# Editing a nanobody against a bacterial TfoX C-terminal domain-containing protein

The target is a TfoX C-terminal domain-containing protein: MELTDLPNIGPKLAENLCRVGVTTPEQLRELGAQESFLRIRAQVDPTACFHQLTALAGAEDGIPKKALSQEKKAALRTFFDSL

The starting nanobody, numbered sequentially rather than by an antibody scheme, is: EVQLVESGGGLVQAGDSLRLSCTASGRTGVYFAMAWFRQAPGKEREFVSVILRFRGSTDYADSVRGRFSISADSAKNTVYLQMNSLKPEDTAVYYCAVGASARLDLLRRPENLDHWGQGTQVTVSS

Predicted structure:
């Protein structure tokens, strides 16, 4: 199963994940969306925005990012704003 | 939807060790941190330790540094608090909590934690 088979993961985000050592859906789930996002922002794309974080969180859960609950979105906002 | 269940509390003697566990039910991936707080009778809830689950960064209250160790098993959604060289002053109800912030300094404050367990009693007799 490829990263691009996950929801919200297009070719560019899949490339960025691969550049930080996350090459499979299983690796994304093990590392988690927040840590994957931090690595992308630090090593690949310092402009990575909140929407990219929600894309990763949705992909980890196997759902479209729009389907994330308001509680989950609020927690991700708190995480993002604390950076 | 997130529930936290602490276990491992009990009555021990000064100098003993005890290991607390906290298991989160539900999908907890959005909560980057797990923390332990404690509350002794007549006192406010005080910070004990925190870990950034997937990053592994930790912090400790000065009163427990060197004696307590926090660790996480992300596969089991579980955090542990290994408590060594226990003192009567460590007697308290210990609470597990989760928080969304990535900042260890903010996670020392109870108002920045999002969900709390019901607590487990630790009693250290002399």
């Amino acid at each position: 199963m490829e990263l691009t088979d996950l929801p919200n993961i297009g070719p560019k985000l899949a490339e960025n994940l691969c550049r930080v050592g996350v090459t499979t859906p299983e690796q994304l789930r093990e590392l988690g969306a927040q840590e994957s996002f931090l690595r992308i922002r630090a090593q690949v794309d310092p402009t990575a925005c909140f929407h990219q974080l929600t894309a990763l969180a949705g992909a980890e859960d196997g759902i479209p990012k729009k389907a994330l609950s308001q509680e989950k979105k609020a927690a991700l906002r708190t995480f993002f704003d604390s950076l | 939807e997130v529930q936290l269940v602490e276990s491992g509390g009990g009555l021990v003697q000064a100098g003993d060790s005890l290991r607390l566990s906290c298991t989160a039910s539900g999908r907890t991936g959005v909560y980057f941190a797990m923390a332990w707080f404690r509350q002794a009778p007549g006192k406010e809830r005080e910070f004990v330790s925190v870990i950034l689950r997937f990053r592994g960064s930790t912090d400790y209250a000065d009163s427990v540094r060197g004696r307590f160790s926090i660790s996480a098993d992300s596969a089991k959604n579980t955090v542990y608090l290994q408590m060594n060289s226990l003192k009567p002053e460590d007697t308290a109800v210990y609470y597990c909590a989760v928080g969304a912030s990535a900042r260890l300094d903010l996670l020392r404050r109870p108002e920045n934690l999002d969900h709390w367990g019901q607590g487990t009693q630790v009693t250290v007799s002399s």

Every structure and outcome here is a computed view of the interface, not a laboratory measurement.

1. What's the predicted binding outcome of p.Gly29Asn in the binder's CDR1 loop? An improvement. Gly29 offers only a backbone hydrogen bond to the target's Gln34. Asn29 keeps it, adds hydrogen bonds to the target's Glu60 and Asp61, and rests against Glu60. Its amide can donate hydrogen bonds to acidic groups, which likely explains the gain. This mutant becomes the working design.

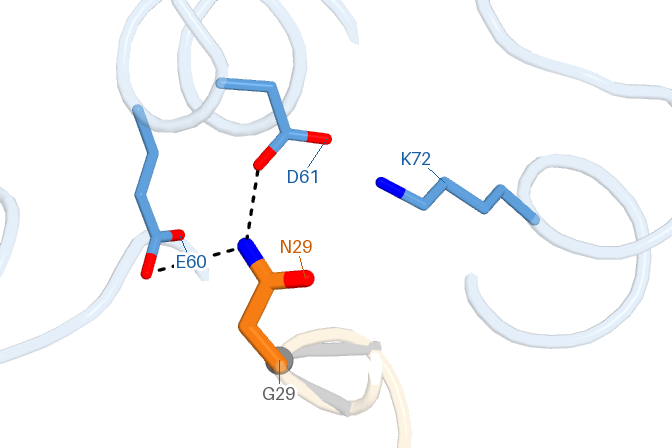
The p.Gly29Asn edit, with the old residue in gray, the new side chain in orange and the target's Glu60, Asp61 and Lys72 in blue. Here and below, any dashes link polar atoms that lie close in one sampled model; the text counts only contacts that most of the models share.

2. Would one expect p.Phe32Met, also in CDR1, to bind less well than the working design? Yes, weaker binding is expected. The phenylalanine ring lies against the target's Gln34, Leu38 and Phe79, whereas methionine reaches only Phe79. A flexible chain, though hydrophobic, seems a poor substitute for a broad ring spanning these helical residues. Phe32 stays.

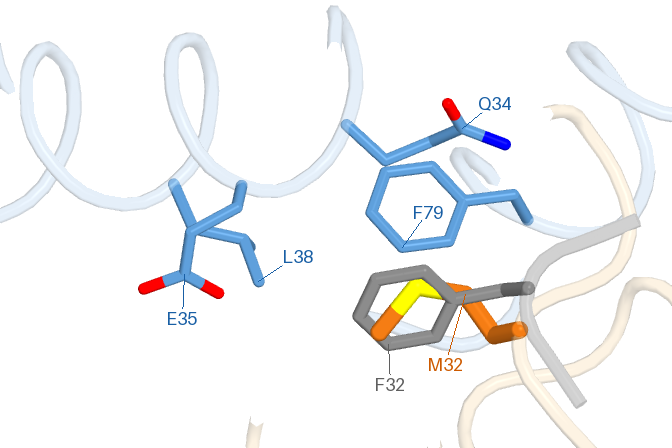
The p.Phe32Met edit beside the target's Gln34, Glu35, Leu38 and Phe79.

3. Which direction does predicted binding move with p.Arg27Trp in CDR1? It stays about flat. Arg27 leans on the target's Lys72, putting two positive charges close together. Tryptophan removes that pairing and touches both Glu71 and Lys72 on the target. This looks favorable, and the contacts don't explain why no gain follows. The working design keeps Arg27.

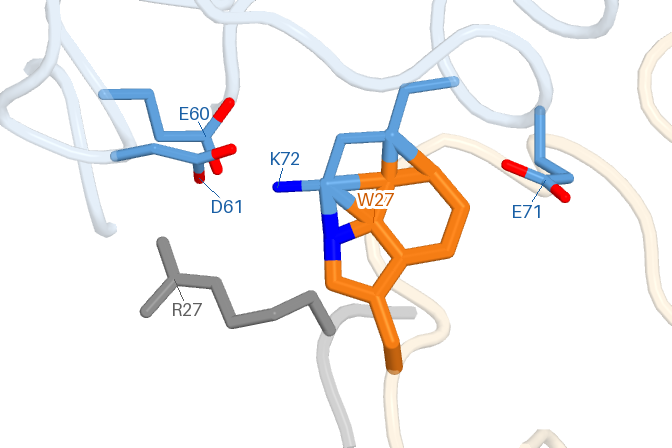
The p.Arg27Trp edit with the target's Glu60, Asp61, Glu71 and Lys72.

4. Is p.Ser101His, in the binder's CDR3 loop, predicted to strengthen or weaken binding? Neither; it stays about the same. Serine only grazes the target's Thr78 and Ser82, while the larger histidine settles against both. There is apparently room for a ring here but little reward for filling it, and the edit is not kept.

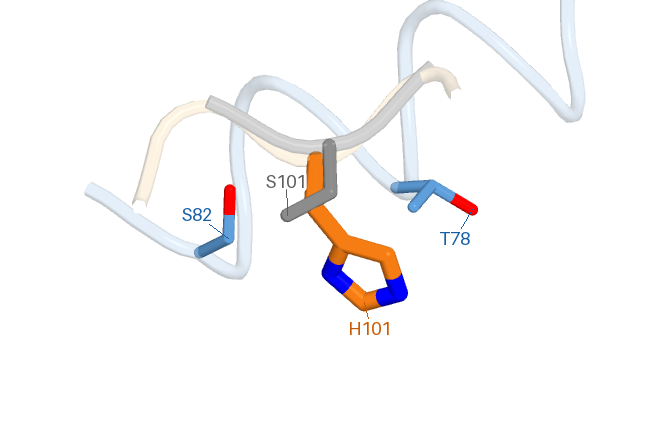
The p.Ser101His edit next to the target's Thr78 and Ser82.

5. Would p.Tyr31Trp in CDR1 hurt the binder's grip? No, binding is predicted to hold steady. Tyr31 hydrogen-bonds to the target's Glu71 and covers its Ala75. Tryptophan lies against both without the hydrogen bond, and the binder's Arg27 loses its packing against the target's Lys72. A larger aromatic face may make up for those losses. Tyr31 is retained.

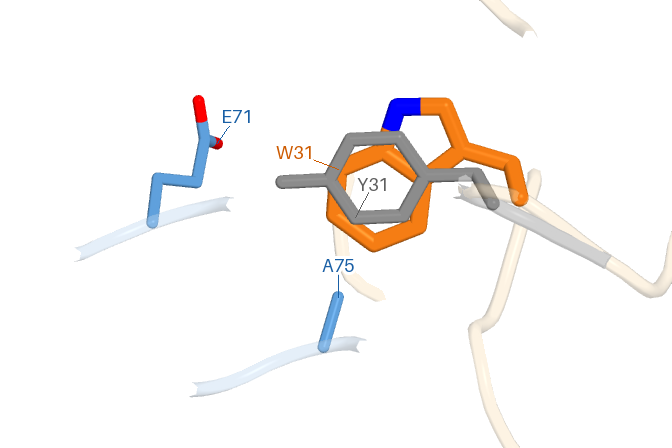
The p.Tyr31Trp edit with the target's Glu71 and Ala75.

6. What's the binding outcome of combining p.Asn29Lys in CDR1 with p.Ala100Gly and p.Ala102Leu in CDR3? A large predicted reduction. The mutant cannot be placed reliably on the target, so its contacts are unknown. In the working design, Asn29 bonds to the acidic pair, Ala100 sits against the target's Ala75 and Thr78, and Ala102 meets the target's Phe79. Lysine may be too long despite its complementary charge, glycine too flexible, or leucine too bulky. No single edit can be blamed, and all three are dropped.

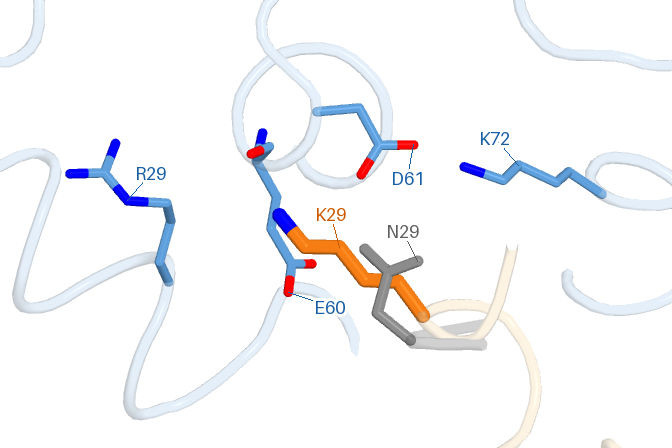
The p.Asn29Lys edit, overlaid on the earlier design's pose, with the target's Arg29, Glu60, Asp61 and Lys72.

7. Would one anticipate weaker binding from p.Tyr31Asp, p.Phe32Asp and p.Ala102Gly together? Yes, far weaker binding is predicted, and no dependable bound structure emerges. The CDR1 edits remove rings that covered the target's Ala75, Leu38 and Phe79, and bring negative charge toward a surface that includes Glu35 and Glu71. The CDR3 edit removes a methyl group from beside the target's Phe79. Any of these could contribute, and none is carried forward.

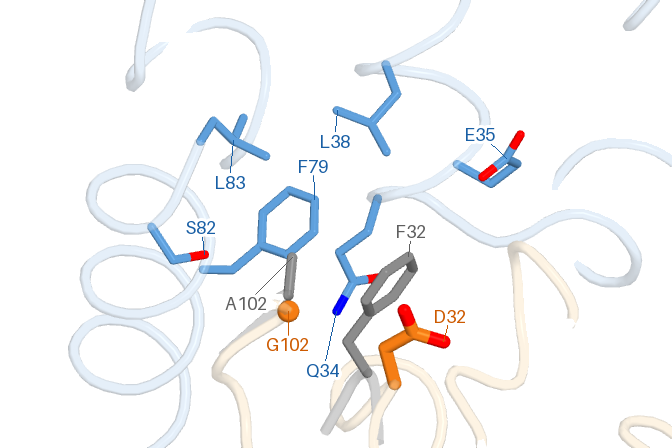
The p.Phe32Asp and p.Ala102Gly edits, overlaid on the earlier design's pose, with the target's Gln34, Glu35, Leu38, Phe79, Ser82 and Leu83.

8. Which way does computed binding move with p.Ala102Val alone? Sharply downward. Ala102 nestles against the target's Phe79 while its backbone hydrogen-bonds to the target's Ser82. With valine, the binder's placement becomes uncertain. A plausible reading is that CDR3 approaches too closely here to accommodate two more methyl groups. Alanine stays.

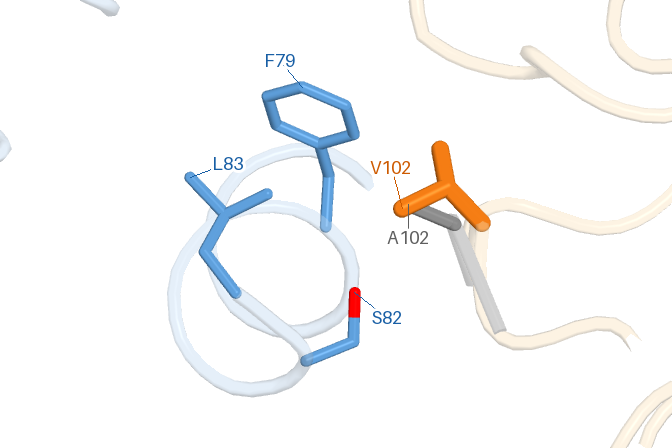
The p.Ala102Val edit, overlaid on the earlier design's pose, with the target's Phe79, Ser82 and Leu83.

9. Is p.Asn29Val predicted to strengthen or weaken binding? It is predicted to weaken it. Asparagine's hydrogen bonds to the target's Gln34, Glu60 and Asp61 disappear, and valine merely brushes Gln34 and Glu60. Although similar in size, its nonpolar side chain has nothing to donate to the acidic patch, which probably accounts for the loss. Asn29 remains.

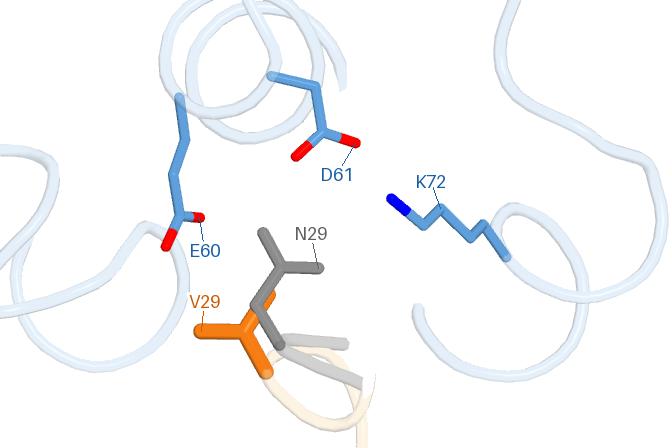
The p.Asn29Val edit near the target's Glu60, Asp61 and Lys72.

10. Would p.Asn29Ser loosen the binder's hold? Yes, modelled binding weakens. Serine preserves the backbone bond to the target's Gln34 but makes none to Glu60 or Asp61. The binder's Arg27 and Tyr31 also stop packing against the target's Lys72 and Ala75, respectively. Polarity alone seems insufficient without asparagine's reach, so the working design is unchanged.

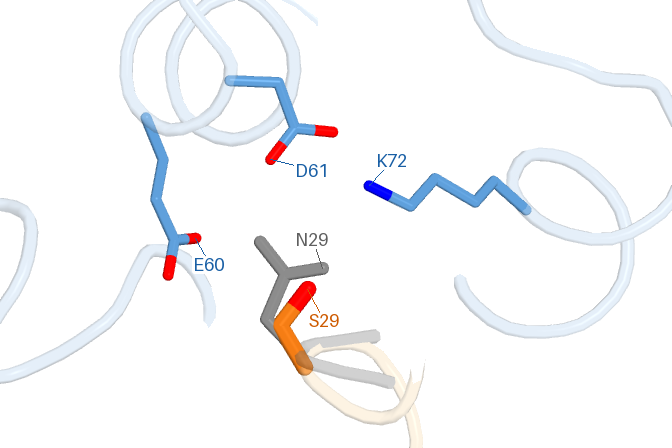
The p.Asn29Ser edit near the target's Glu60, Asp61 and Lys72.

11. What's the predicted outcome of p.Val30Ala in CDR1? An improvement in binding. Valine touches the target's Lys72, Ala75 and Leu76. Alanine retains only Lys72 of these, along with the backbone hydrogen bond to the target's Gln34, and the binder's Arg27 no longer rests on Lys72. Lost contacts don't explain a gain, though a smaller side chain might let the loop sit with less strain. Ala30 joins Asn29 in the working design.

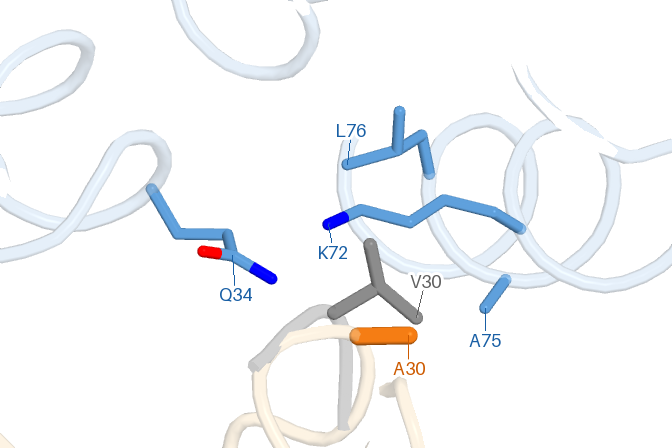
The p.Val30Ala edit among the target's Gln34, Lys72, Ala75 and Leu76.

12. Would one expect the p.Ala102Ser mutant to bind less well than the working design? Yes, much weaker binding is expected. Like alanine, serine contacts the target's Phe79 and makes the backbone bond to its Ser82, so the contacts offer no explanation. One possibility is the cost of taking a hydroxyl out of water and placing it against a nonpolar ring. Ala102 is kept.

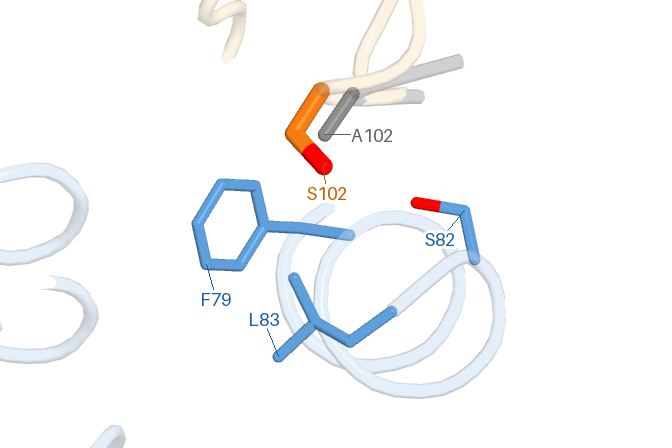
The p.Ala102Ser edit beside the target's Phe79, Ser82 and Leu83.

13. Which direction does predicted binding move with p.Phe54Ile in CDR2 plus p.Ser101Ala and p.His115Tyr in CDR3? Upward. Phe54 only skims the target's Glu30, Leu31 and Glu35, whereas Ile54 packs against Glu35. Ala101, like the serine before it, hardly engages the target. Tyr115 preserves histidine's hydrogen bond to the target's Glu71, and Glu1 of the binder's framework gains a backbone hydrogen bond to that same residue. The new packing and bond may both help, but the edits' contributions cannot be separated. All three enter the working design.

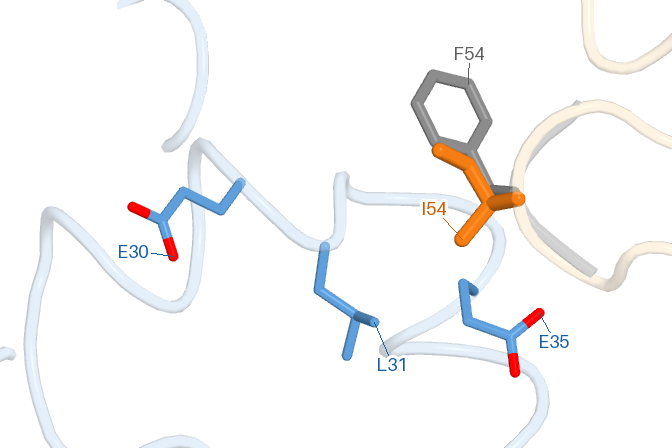
The p.Phe54Ile edit with the target's Glu30, Leu31 and Glu35.

14. Is p.Ala101Thr predicted to strengthen or weaken binding? To weaken it greatly. Ala101 makes only glancing contact with the target's Thr78, Phe79 and Ser82, yet the threonine mutant has no trustworthy bound position. Serine and histidine were both tolerated here in an earlier working design, so neither a hydroxyl nor size alone is a convincing cause. Threonine branches at the beta carbon, right beside the backbone, which may disturb the shape of CDR3. Ala101 stays.

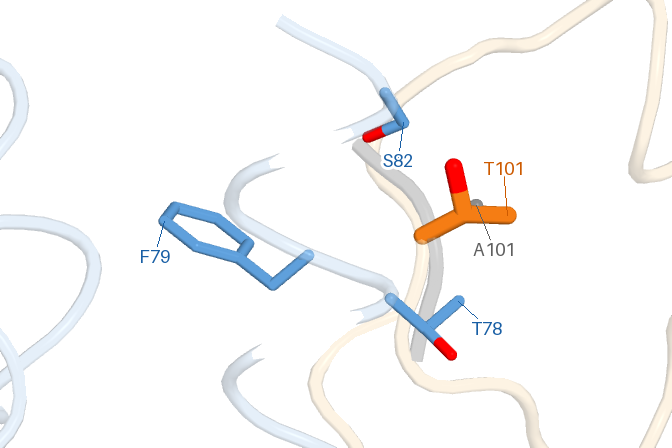
The p.Ala101Thr edit, overlaid on the earlier design's pose, with the target's Thr78, Phe79 and Ser82.

15. Would p.Tyr31Phe, p.Arg55Ile and p.Ala101Val, one in each CDR, hurt the binder's grip? Yes, predicted binding falls steeply. Phe31 loses tyrosine's contacts with the target's Glu71 and Ala75 and just grazes Gln34. Arg55 forms a salt bridge with the target's Glu35 and lies along Leu38, but uncharged isoleucine scarcely reaches either. Val101 makes little contact and, like threonine, is beta-branched. The binder's Glu1 also loses its bond to Glu71. Each edit is a plausible cause, and the set is discarded.

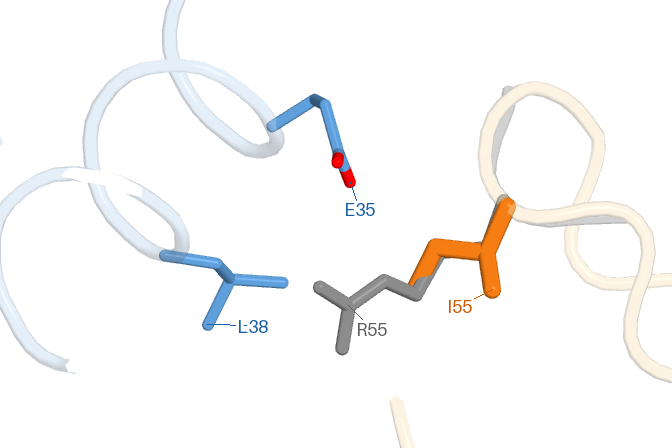
The p.Arg55Ile edit next to the target's Glu35 and Leu38.

16. What's the binding outcome of p.Tyr31Ile by itself? A large predicted reduction. Tyrosine's hydrogen bond to the target's Glu71 and its packing against Ala75 both vanish, and isoleucine finds no lasting contact. Since tryptophan did without that bond at little apparent cost, the more important loss is probably a ring large enough to reach the helix. Tyr31 remains.

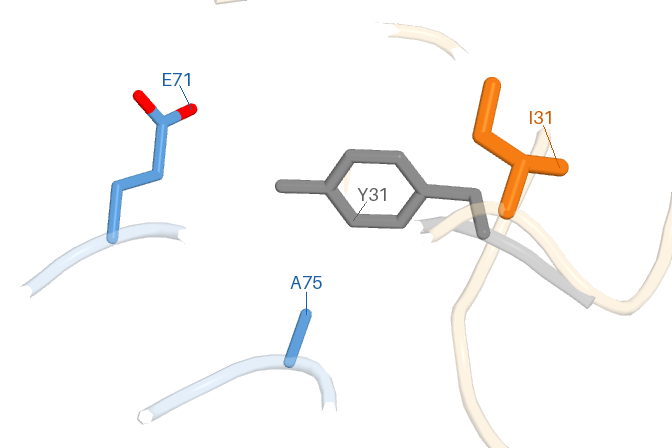
The p.Tyr31Ile edit with the target's Glu71 and Ala75.

17. Would one anticipate poorer binding with p.Ala100Tyr in CDR3? Yes, far poorer binding is predicted. Tyrosine touches the target's Ala75 and Thr78, as alanine does, but the binder's Tyr31 loses both its hydrogen bond to the target's Glu71 and its contact with Ala75. The new ring appears to crowd Tyr31 off the stretch of helix that the two loops share. The edit is not kept.

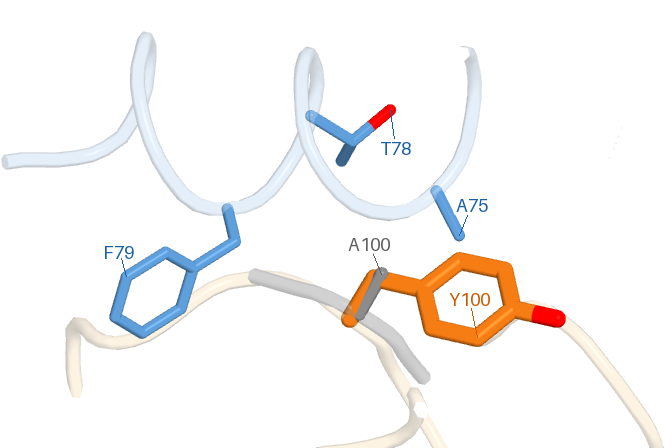
The p.Ala100Tyr edit beside the target's Ala75, Thr78 and Phe79.

The best design overall carries p.Gly29Asn, p.Val30Ala, p.Phe54Ile, p.Ser101Ala and p.His115Tyr. It is predicted to bind far better than the starting nanobody, and its interface is modelled with confidence.

Its sequence is: EVQLVESGGGLVQAGDSLRLSCTASGRTNAYFAMAWFRQAPGKEREFVSVILRIRGSTDYADSVRGRFSISADSAKNTVYLQMNSLKPEDTAVYYCAVGAAARLDLLRRPENLDYWGQGTQVTVSS

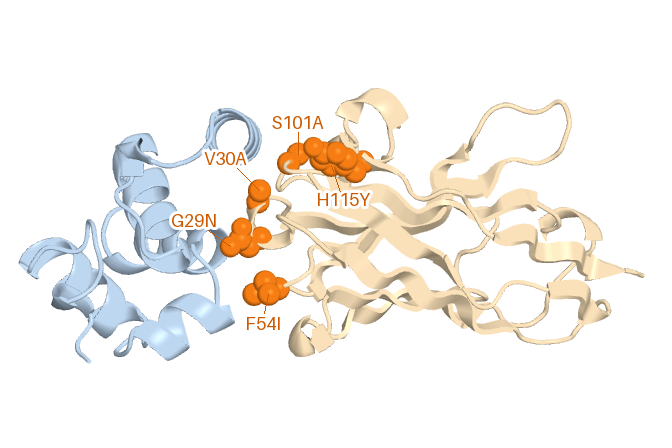
The whole final complex, with the target in pale blue, the binder in pale orange and the side chains that differ from the start as orange spheres.

The predictions favor a binder whose CDR1 combines polar contacts with aromatic packing. Position 29 does best with asparagine, which in the final model hydrogen-bonds to the target's Gln34, Glu60, Asp61 and Lys72; glycine, serine and valine all fare worse. Position 30 prefers alanine to valine. Position 31 calls for a large aromatic, tyrosine or tryptophan, against the target's Glu71 and Ala75. Position 32 favors phenylalanine over methionine for spanning the target's Gln34, Leu38 and Phe79.

In CDR2, the favored design sets Ile54 and a salt-bridging Arg55 against the target's Glu35, while Tyr115 in CDR3 bonds to the target's Glu71. These positions were edited only in groups, so their individual value is less certain.

Where CDR3 runs along the target from Ala75 to Ser82, the predictions favor small side chains, with alanine at binder positions 100, 101 and 102. They argue against a bulky ring at 100, beta-branching at 101, and even a modest step to serine or valine at 102. Extra contact from larger residues at 27 or 101 brings no clear predicted benefit, so a side chain that fits without disturbing its neighbors appears to matter more than one that simply touches more of the target.